Side-chain swaps in a minibinder against a bacterial protein

The target was a bacterial protein annotated as "RNA signal recognition particle 4.5S RNA".

Target sequence: MTYIDGYLAPVPAHKREAYIALGKKTGAVLMEYGALRIVESWIDDESGDDSQFHAEDARGDLENRTDGMVTTFAQAMRTQGDEGVVFSWVEWPDKETRDRGLAAAMADPRMQVNDEEGAFDGKRLIASGFTPILEF

Starting binder sequence: SELEEVLLSADPGDSEEIRRALRAALDFARSQGFDDDSTRRLLRYVRNASRLDEDLGRKLAEAFRRAAASGSSRSNPVFWFILASMIASAN

The two are predicted to dock like this:
Amino acid sequence: MTYIDGYLAPVPAHKREAYIALGKKTGAVLMEYGALRIVESWIDDESGDDSQFHAEDARGDLENRTDGMVTTFAQAMRTQGDEGVVFSWVEWPDKETRDRGLAAAMADPRMQVNDEEGAFDGKRLIASGFTPILEF
Amino acid sequence: SELEEVLLSADPGDSEEIRRALRAALDFARSQGFDDDSTRRLLRYVRNASRLDEDLGRKLAEAFRRAAASGSSRSNPVFWFILASMIASAN
Repeated sequence: MTYIDGYLAPVPAHKREAYIALGKKTGAVLMEYGALRIVESWIDDESGDDSQFHAEDARGDLENRTDGMVTTFAQAMRTQGDEGVVFSWVEWPDKETRDRGLAAAMADPRMQVNDEEGAFDGKRLIASGFTPILEF
Repeated sequence: SELEEVLLSADPGDSEEIRRALRAALDFARSQGFDDDSTRRLLRYVRNASRLDEDLGRKLAEAFRRAAASGSSRSNPVFWFILASMIASAN
């Protein structure tokens, strides 16, 4: 049974190429330590904007809606400005391999090579581990 | 502090090398403002990894010390993914 680490993060669009370049370097380290597959994906342009779903005259009503109405990943991440969202995951053969692999990767000097500051705010990244419960 | 002593001495079987790794992880967690639960989860992960391989524990301690000294690893998304995953995977 595979094990999955998934994450979401907001990333400024003008830093997308820097994000990809850093991810290539650091993802290779995860693969060396036992990851089976890594996918990093960028949110589609229209998924965070629901203004077309609501009439312009009704927009004030939407802003007065109850707290906690969240329909998209961009809304959940509270993106601002030119920010997109990465929806990404790492597939591992099992949790034991994943635990060893994450520790080894964190300790690997290649993970210490940082690119430009401000690719995104790391504290806004959220992550969880998952056990698949259904596959087709 | 008193909380630090409890967290670092939770398992009397720890070697000196494991305790050094735990200290480095604790200092890092405090530099990032982690709450108590996130800190406990990180320390548990580090302790388990260090028990499996003390050289890995030593290298983790170095990684955490460097991260604490630099302030933030904002430009390295995989570093933050690994950190969040360590915390989230606590039993």

All structures and effects on binding described here came from computation rather than measurement.

The first variant of the binder was Leu56Met/Arg74Ile. Leu56, in helix 4, rested against target Ala103, and the loop residue Arg74 against target Asp121. Placed in the starting design, the pair seemed inconsequential for predicted binding. Met56 reached target Ala104 as well as Ala103, and Ile74 lay against target Lys123, apparently an even trade. The starting design remained the parent sequence, on which further swaps were made.

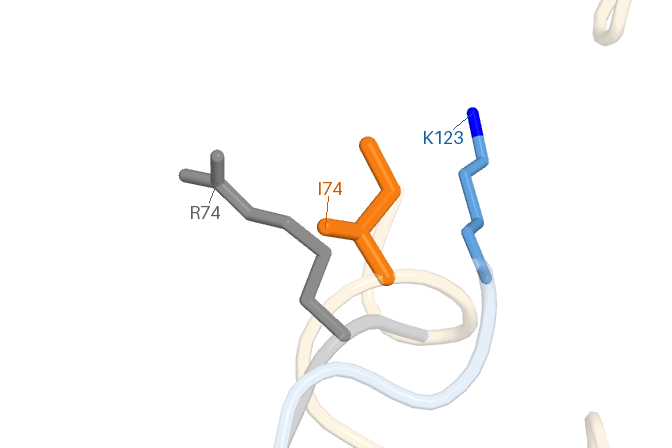
Arg74Ile near target Lys123, with the old binder laid onto the new pose; the old side chain is gray, the new one orange and the target blue. Throughout, dashed lines are the polar contacts of just the one model drawn; the discussion ignores those that don't recur across predictions.

Arg74Val changed the same loop residue, the neighbor of target Asp121, on its own. The variant's predicted affinity, set against the parent sequence, came out even. Val74 made no lasting contact with the target, which suggested that the arginine had contributed little. The swap was not kept.

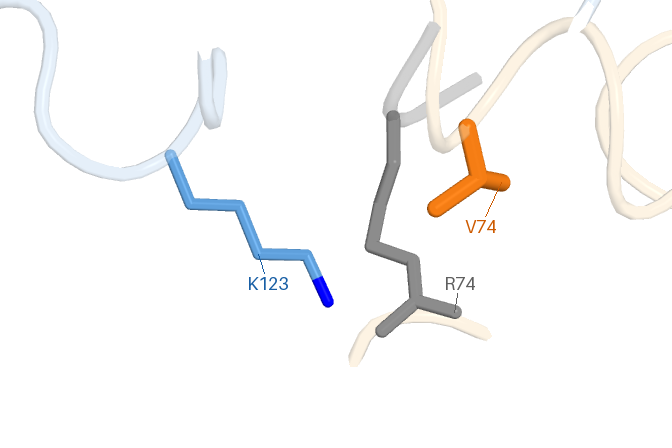
Arg74Val and target Lys123, with the old binder laid onto the new pose.

Ser89Asn lengthened a binder loop residue that hydrogen-bonded to target Arg98. When it was modeled, the stability of the complex was essentially unaffected. Asn89 still touched Arg98 but bonded to target Tyr3 instead, so one polar contact probably stood in for another. Ser89 stayed.

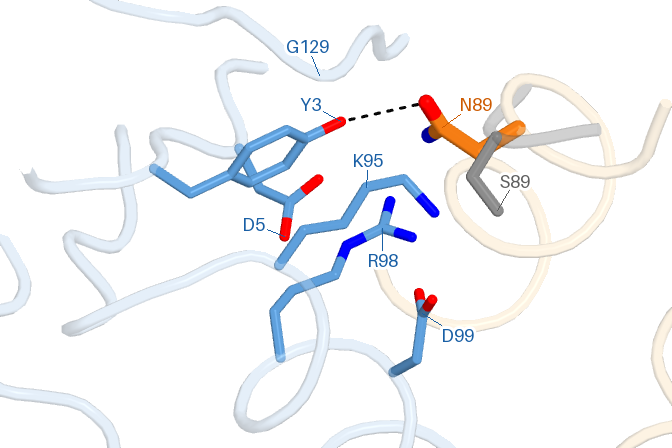
Ser89Asn among target residues including Tyr3, Lys95 and Arg98.

Pro77Trp/Met86Val altered both ends of binder helix 5. Pro77 sat among target Tyr19, Leu22 and Phe120, while Met86 lay on target Met106. The swaps left predicted binding about where it was and were not adopted. Trp77 spread over target Tyr7, Leu22, Thr26, Phe120 and Leu125, whereas Val86 lost Met106 and only grazed target Arg98. A gain may have offset a loss, although neither swap was tried alone.

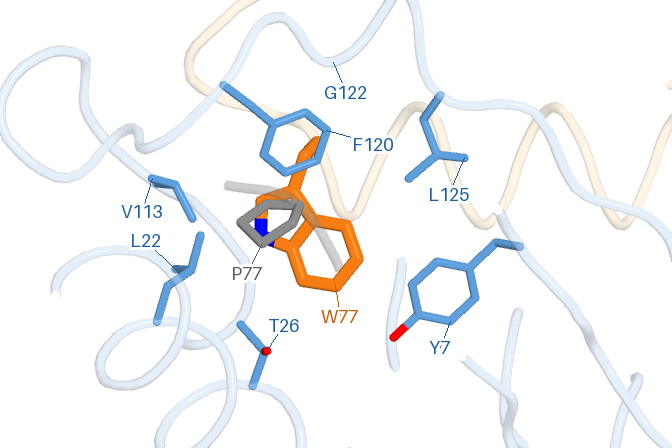
Pro77Trp with target residues including Tyr7, Leu22, Thr26, Phe120 and Leu125.

Phe81Glu put an acid in place of a helix 5 ring that touched target Tyr7 and Leu125. The prediction was that it enhanced binding. Glu81 kept both contacts, and binder Leu56 gained one with target Ala104. The site apparently did not require an aromatic ring and may have suited a polar tip, but the contacts did not fully explain the gain. This variant became the parent sequence.

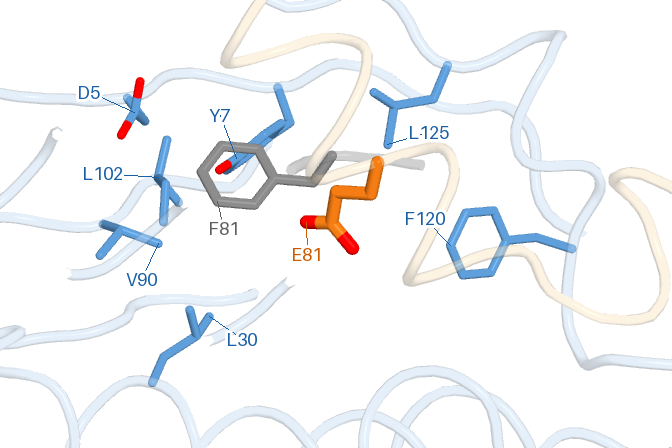
Phe81Glu with target residues including Asp5, Tyr7 and Leu125.

In Ala63Leu/Ile82Val, one side chain grew and another shrank. Ala63, in helix 4, brushed target Met106, Ala107 and Gln112, and Ile82, in helix 5, nestled against target Leu102, Ala105, Met106 and Met111. The pair appeared strongly unfavorable to predicted binding and was dropped. Leu63 pressed on Met106 and Gln112 of the target, while Val82 gained target Leu30 but lost Ala105 and Met111. Either crowding at position 63 or poorer filling at position 82 could have been responsible.

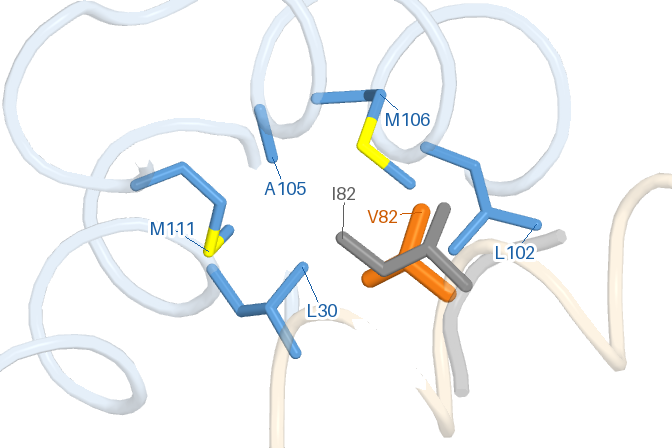
Ile82Val with target Leu30, Leu102, Ala105, Met106 and Met111.

Leu56His/Trp80Ile replaced the leucine covering target Ala103 and Ala104 and the helix 5 tryptophan lying on target Gly122 and Lys123. Its computed affinity came out far behind that of the parent sequence, which was retained. The binder could not be placed reliably on the target, so there were no new contacts to interpret. Histidine may have been too polar for the alanines, or isoleucine a poor substitute for a broad ring over glycine.

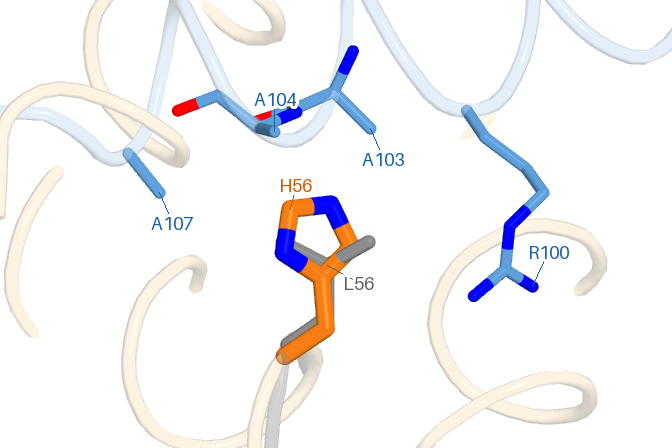
Leu56His, laid onto the earlier design's pose, with target Arg100, Ala103, Ala104 and Ala107.

Ile82Asn placed an amide where the isoleucine met target Leu102, Ala105, Met106 and Met111. The modeled complex was destabilized. Of those partners Asn82 held only Leu102, and a new hydrogen bond from binder Ser85 to target Asp5 did not make up the difference. An amide is costly to strip of water, and this hydrophobic patch probably offered little in return. Ile82 stayed.

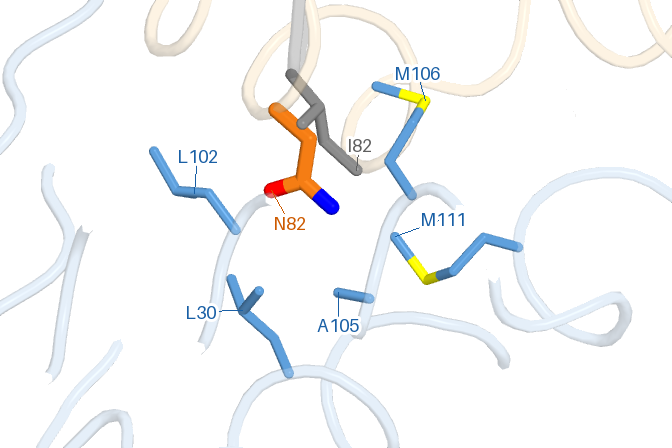
Ile82Asn with target Leu30, Leu102, Ala105, Met106 and Met111.

Ala63Asp/Ile82Met again changed two binder residues beside target Met106, the lightly touching alanine and the closely fitted isoleucine. The swaps shifted predicted binding sharply for the worse and were discarded. No dependable arrangement of the complex emerged. A charge next to the hydrophobic patch was a plausible cause, but its effect could not be separated from that of Met82.

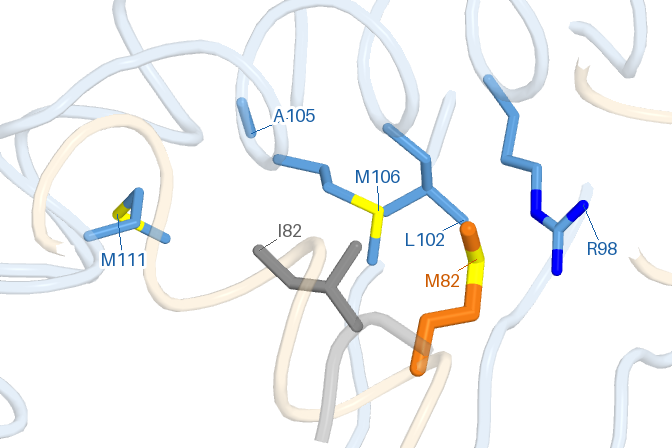
Ile82Met, laid onto the earlier design's pose, with target Arg98, Leu102, Ala105, Met106 and Met111.

Ser75Asn lay in the binder loop before helix 5, where the serine skimmed target Asn114, Asp115 and Gly118. This swap was predicted to enhance binding. Asn75 settled against Gly118, and its binder neighbor Asn76 gained a hydrogen bond to the backbone of target Met111. The larger side chain may have helped to seat the loop. Asn75 joined Glu81 in the parent sequence.

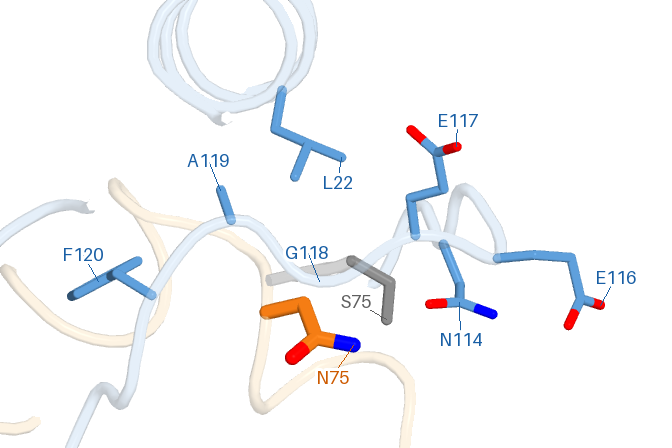
Ser75Asn near target Asn114, Gly118 and Phe120, with the old binder laid onto the new pose.

Pro77Ser removed the ring at the start of helix 5 that contacted target Tyr19, Leu22 and Phe120. In the model, it seemed unfavorable to binding. Ser77 retained only Phe120, and the bond from binder Asn76 to target Met111 disappeared, although some contacts formed elsewhere. Since tryptophan had been tolerated here in a double swap, the position probably needed nonpolar surface more than proline itself. Pro77 was kept.

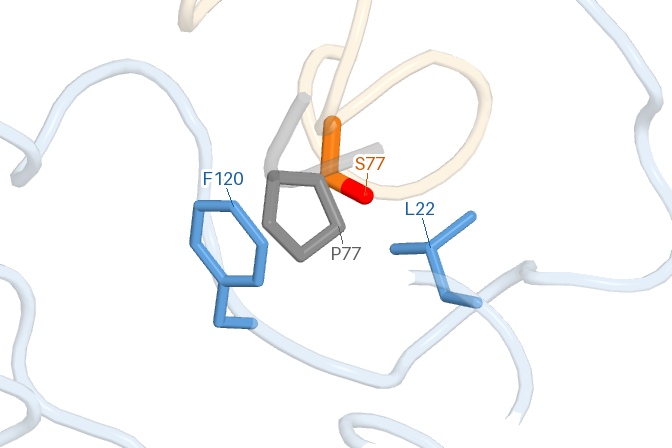
Pro77Ser with target Leu22 and Phe120, the old binder laid onto the new pose.

Phe34Asn/Val78Ile combined a swap in a loop, where Phe34 leaned on target Lys123, with one in helix 5, where Val78 met target Thr26, Gly27, Leu30 and Met111. Its predicted affinity fell far behind that of the parent sequence, and it was set aside. Asn34 scarcely reached Lys123, while Ile78 exchanged Gly27 and Leu30 for target Leu22 and Val113. The missing ring, the added bulk or both could have caused the decline.

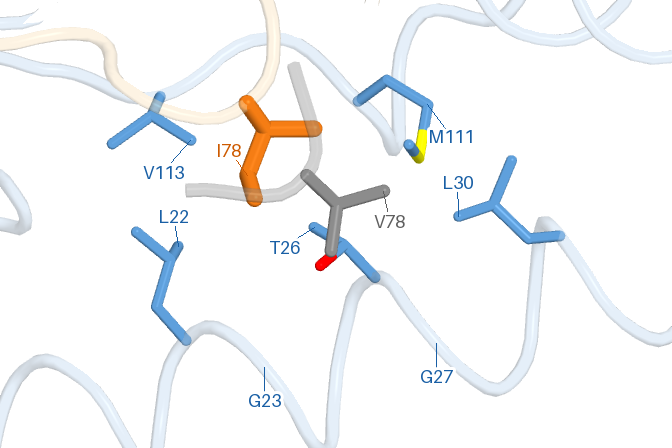
Val78Ile with target residues including Leu22, Thr26, Met111 and Val113.

In Gln32Met/Phe64Leu, the helix 2 glutamine had a backbone hydrogen bond to target Lys123, and the helix 4 phenylalanine lightly touched target Met106. When the pair was modeled, the complex was destabilized, so neither swap was kept. Neither new residue held a consistent target contact. These peripheral interactions may have mattered, or the swaps may have disturbed the binder's own packing.

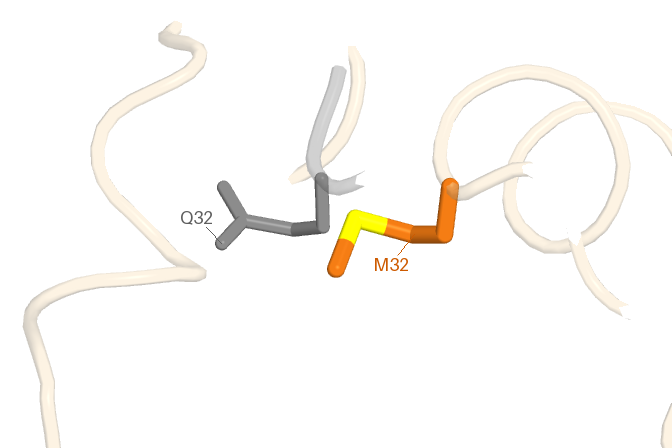
Gln32Met, with no target residue close enough to be drawn.

Asn48Arg/Glu81Arg introduced two positive charges. Asn48, in helix 3, had no regular partner on the target, and Glu81 touched target Tyr7 while lying near the similarly charged target Glu40. The pair shifted predicted binding favorably. Arg48 formed a salt bridge with target Asp99, despite the nearby positive charges of target Lys95 and Arg98. Arg81 lay along target Tyr7 and Leu125, hydrogen-bonded to target Tyr19 and paired with Glu40. Better charge matching was the likely reason, though neither arginine could be credited alone. Both entered the parent sequence alongside Asn75.

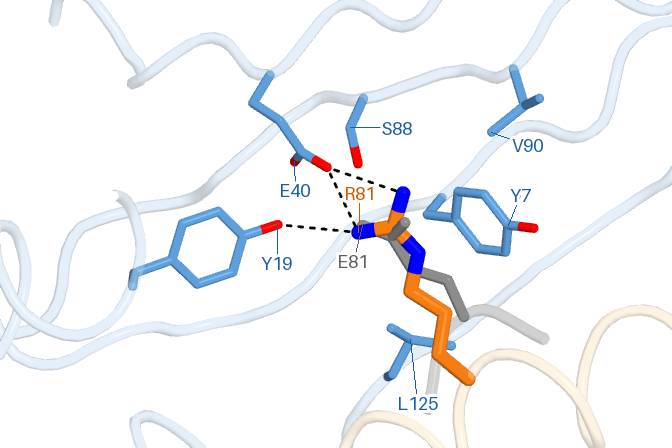
Glu81Arg with target residues including Tyr7, Tyr19, Glu40 and Leu125.

Ile82Leu moved the branch point of the side chain that now touched target Leu102, Ala105 and Met106. The prediction was that it did almost nothing to binding. Leu82 traded Leu102 for target Met111 and kept the others, suggesting that the patch accepted another hydrocarbon of the same size. The parent sequence was unchanged.

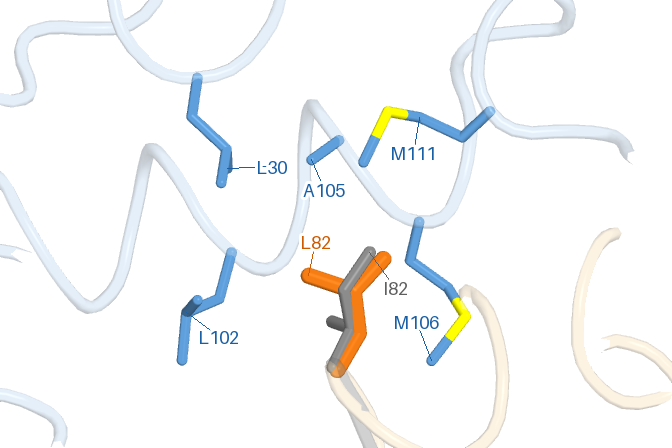
Ile82Leu with target Leu30, Leu102, Ala105, Met106 and Met111.

Leu83Lys/Ala88Leu fell within helix 5. Leu83 just reached target Met106, while Ala88 rested on target Ala127 and shared a backbone-to-backbone hydrogen bond with target Gly129. The swaps appeared highly unfavorable to computed binding and were rejected. Lys83 contacted Met106 and Leu88 still met Ala127, but the backbone bond was gone, and binder Ile82 and Met86 both lost target Leu102. The new charge or the extra bulk may have unseated the helix.

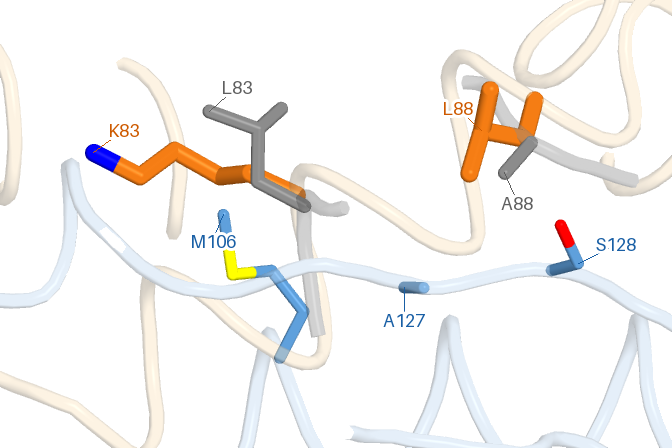
Ala88Leu and Leu83Lys with target Met106, Ala127 and Ser128.

Val78Ala trimmed a helix 5 residue that, in this parent sequence, touched target Leu22, Thr26 and Met111. Its predicted affinity came out about even. Ala78 kept only Thr26, but binder Pro77 picked up Leu22 and binder Ile82 picked up Met111. The neighbors seemed to compensate for the smaller side chain. Val78 was retained.

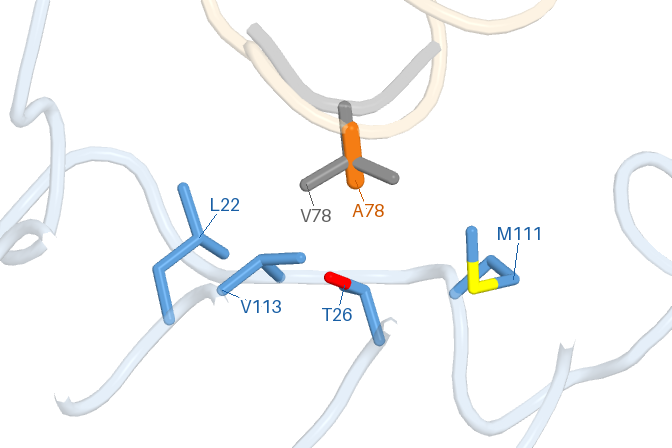
Val78Ala with target Leu22, Thr26, Met111 and Val113.

Ala63Glu/Ile82Lys put charges where Ala63 met target Met106 and Ile82 met target Leu102, Ala105 and Met106. The modeled complex was destabilized, and the parent sequence stood. Both new residues kept those contacts, with Glu63 adding target Ala107 and Lys82 adding target Met111, although binder Ala88 lost its bond to target Gly129. The wider contact probably failed to repay the cost of holding charges against a nonpolar surface.

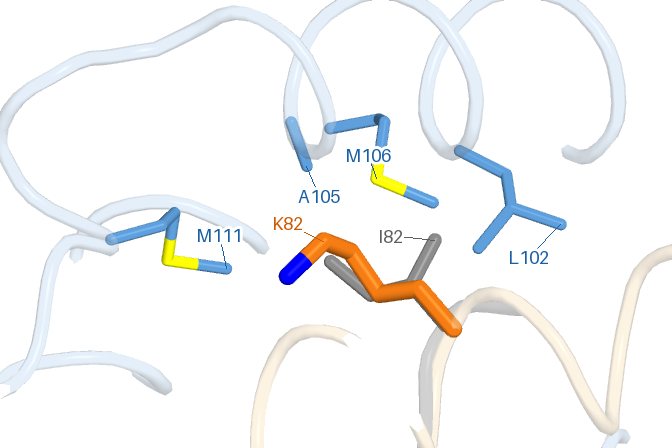
Ile82Lys with target Leu102, Ala105, Met106 and Met111.

The best design overall carried Asn48Arg/Ser75Asn/Phe81Arg, with position 81 having passed through glutamate, and it was predicted to bind far better than the starting design.

Final binder sequence: SELEEVLLSADPGDSEEIRRALRAALDFARSQGFDDDSTRRLLRYVRRASRLDEDLGRKLAEAFRRAAASGSSRNNPVFWRILASMIASAN

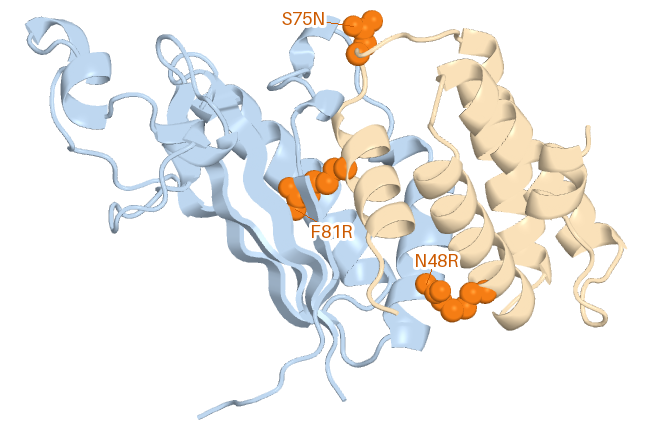
The whole final complex, with the target pale blue, the binder pale orange and the side chains that differ from the start as orange spheres.

Taken together, the predictions favored a hydrophobic center bordered by matched polar groups. In the confidently modeled final complex, binder Leu56, Leu60, Ala63, Phe64, Phe79, Ile82 and Met86 covered the target helix around Leu102, Ala103 and Met106. Position 82 did best with isoleucine or leucine, and position 63 with alanine, although every swap at 63 came with one at 82. Position 77 appeared to need nonpolar surface facing target Leu22 and Phe120, while position 78 accepted valine or alanine. Around this center, the predictions favored asparagine at binder position 75 and the pair of arginines at 48 and 81, facing target Asp99 and Glu40. Positions 74 and 89 were indifferent to the swaps tried.

The clearest changes to avoid were polar replacements for binder Ile82 and Pro77, each of which weakened predicted binding alone. Double swaps gave less specific warnings against charge or bulk at binder position 63, lysine at 83, histidine at 56, larger side chains at 78 or 88, and the loss of Gln32 or of the aromatic rings at 34, 64 and 80.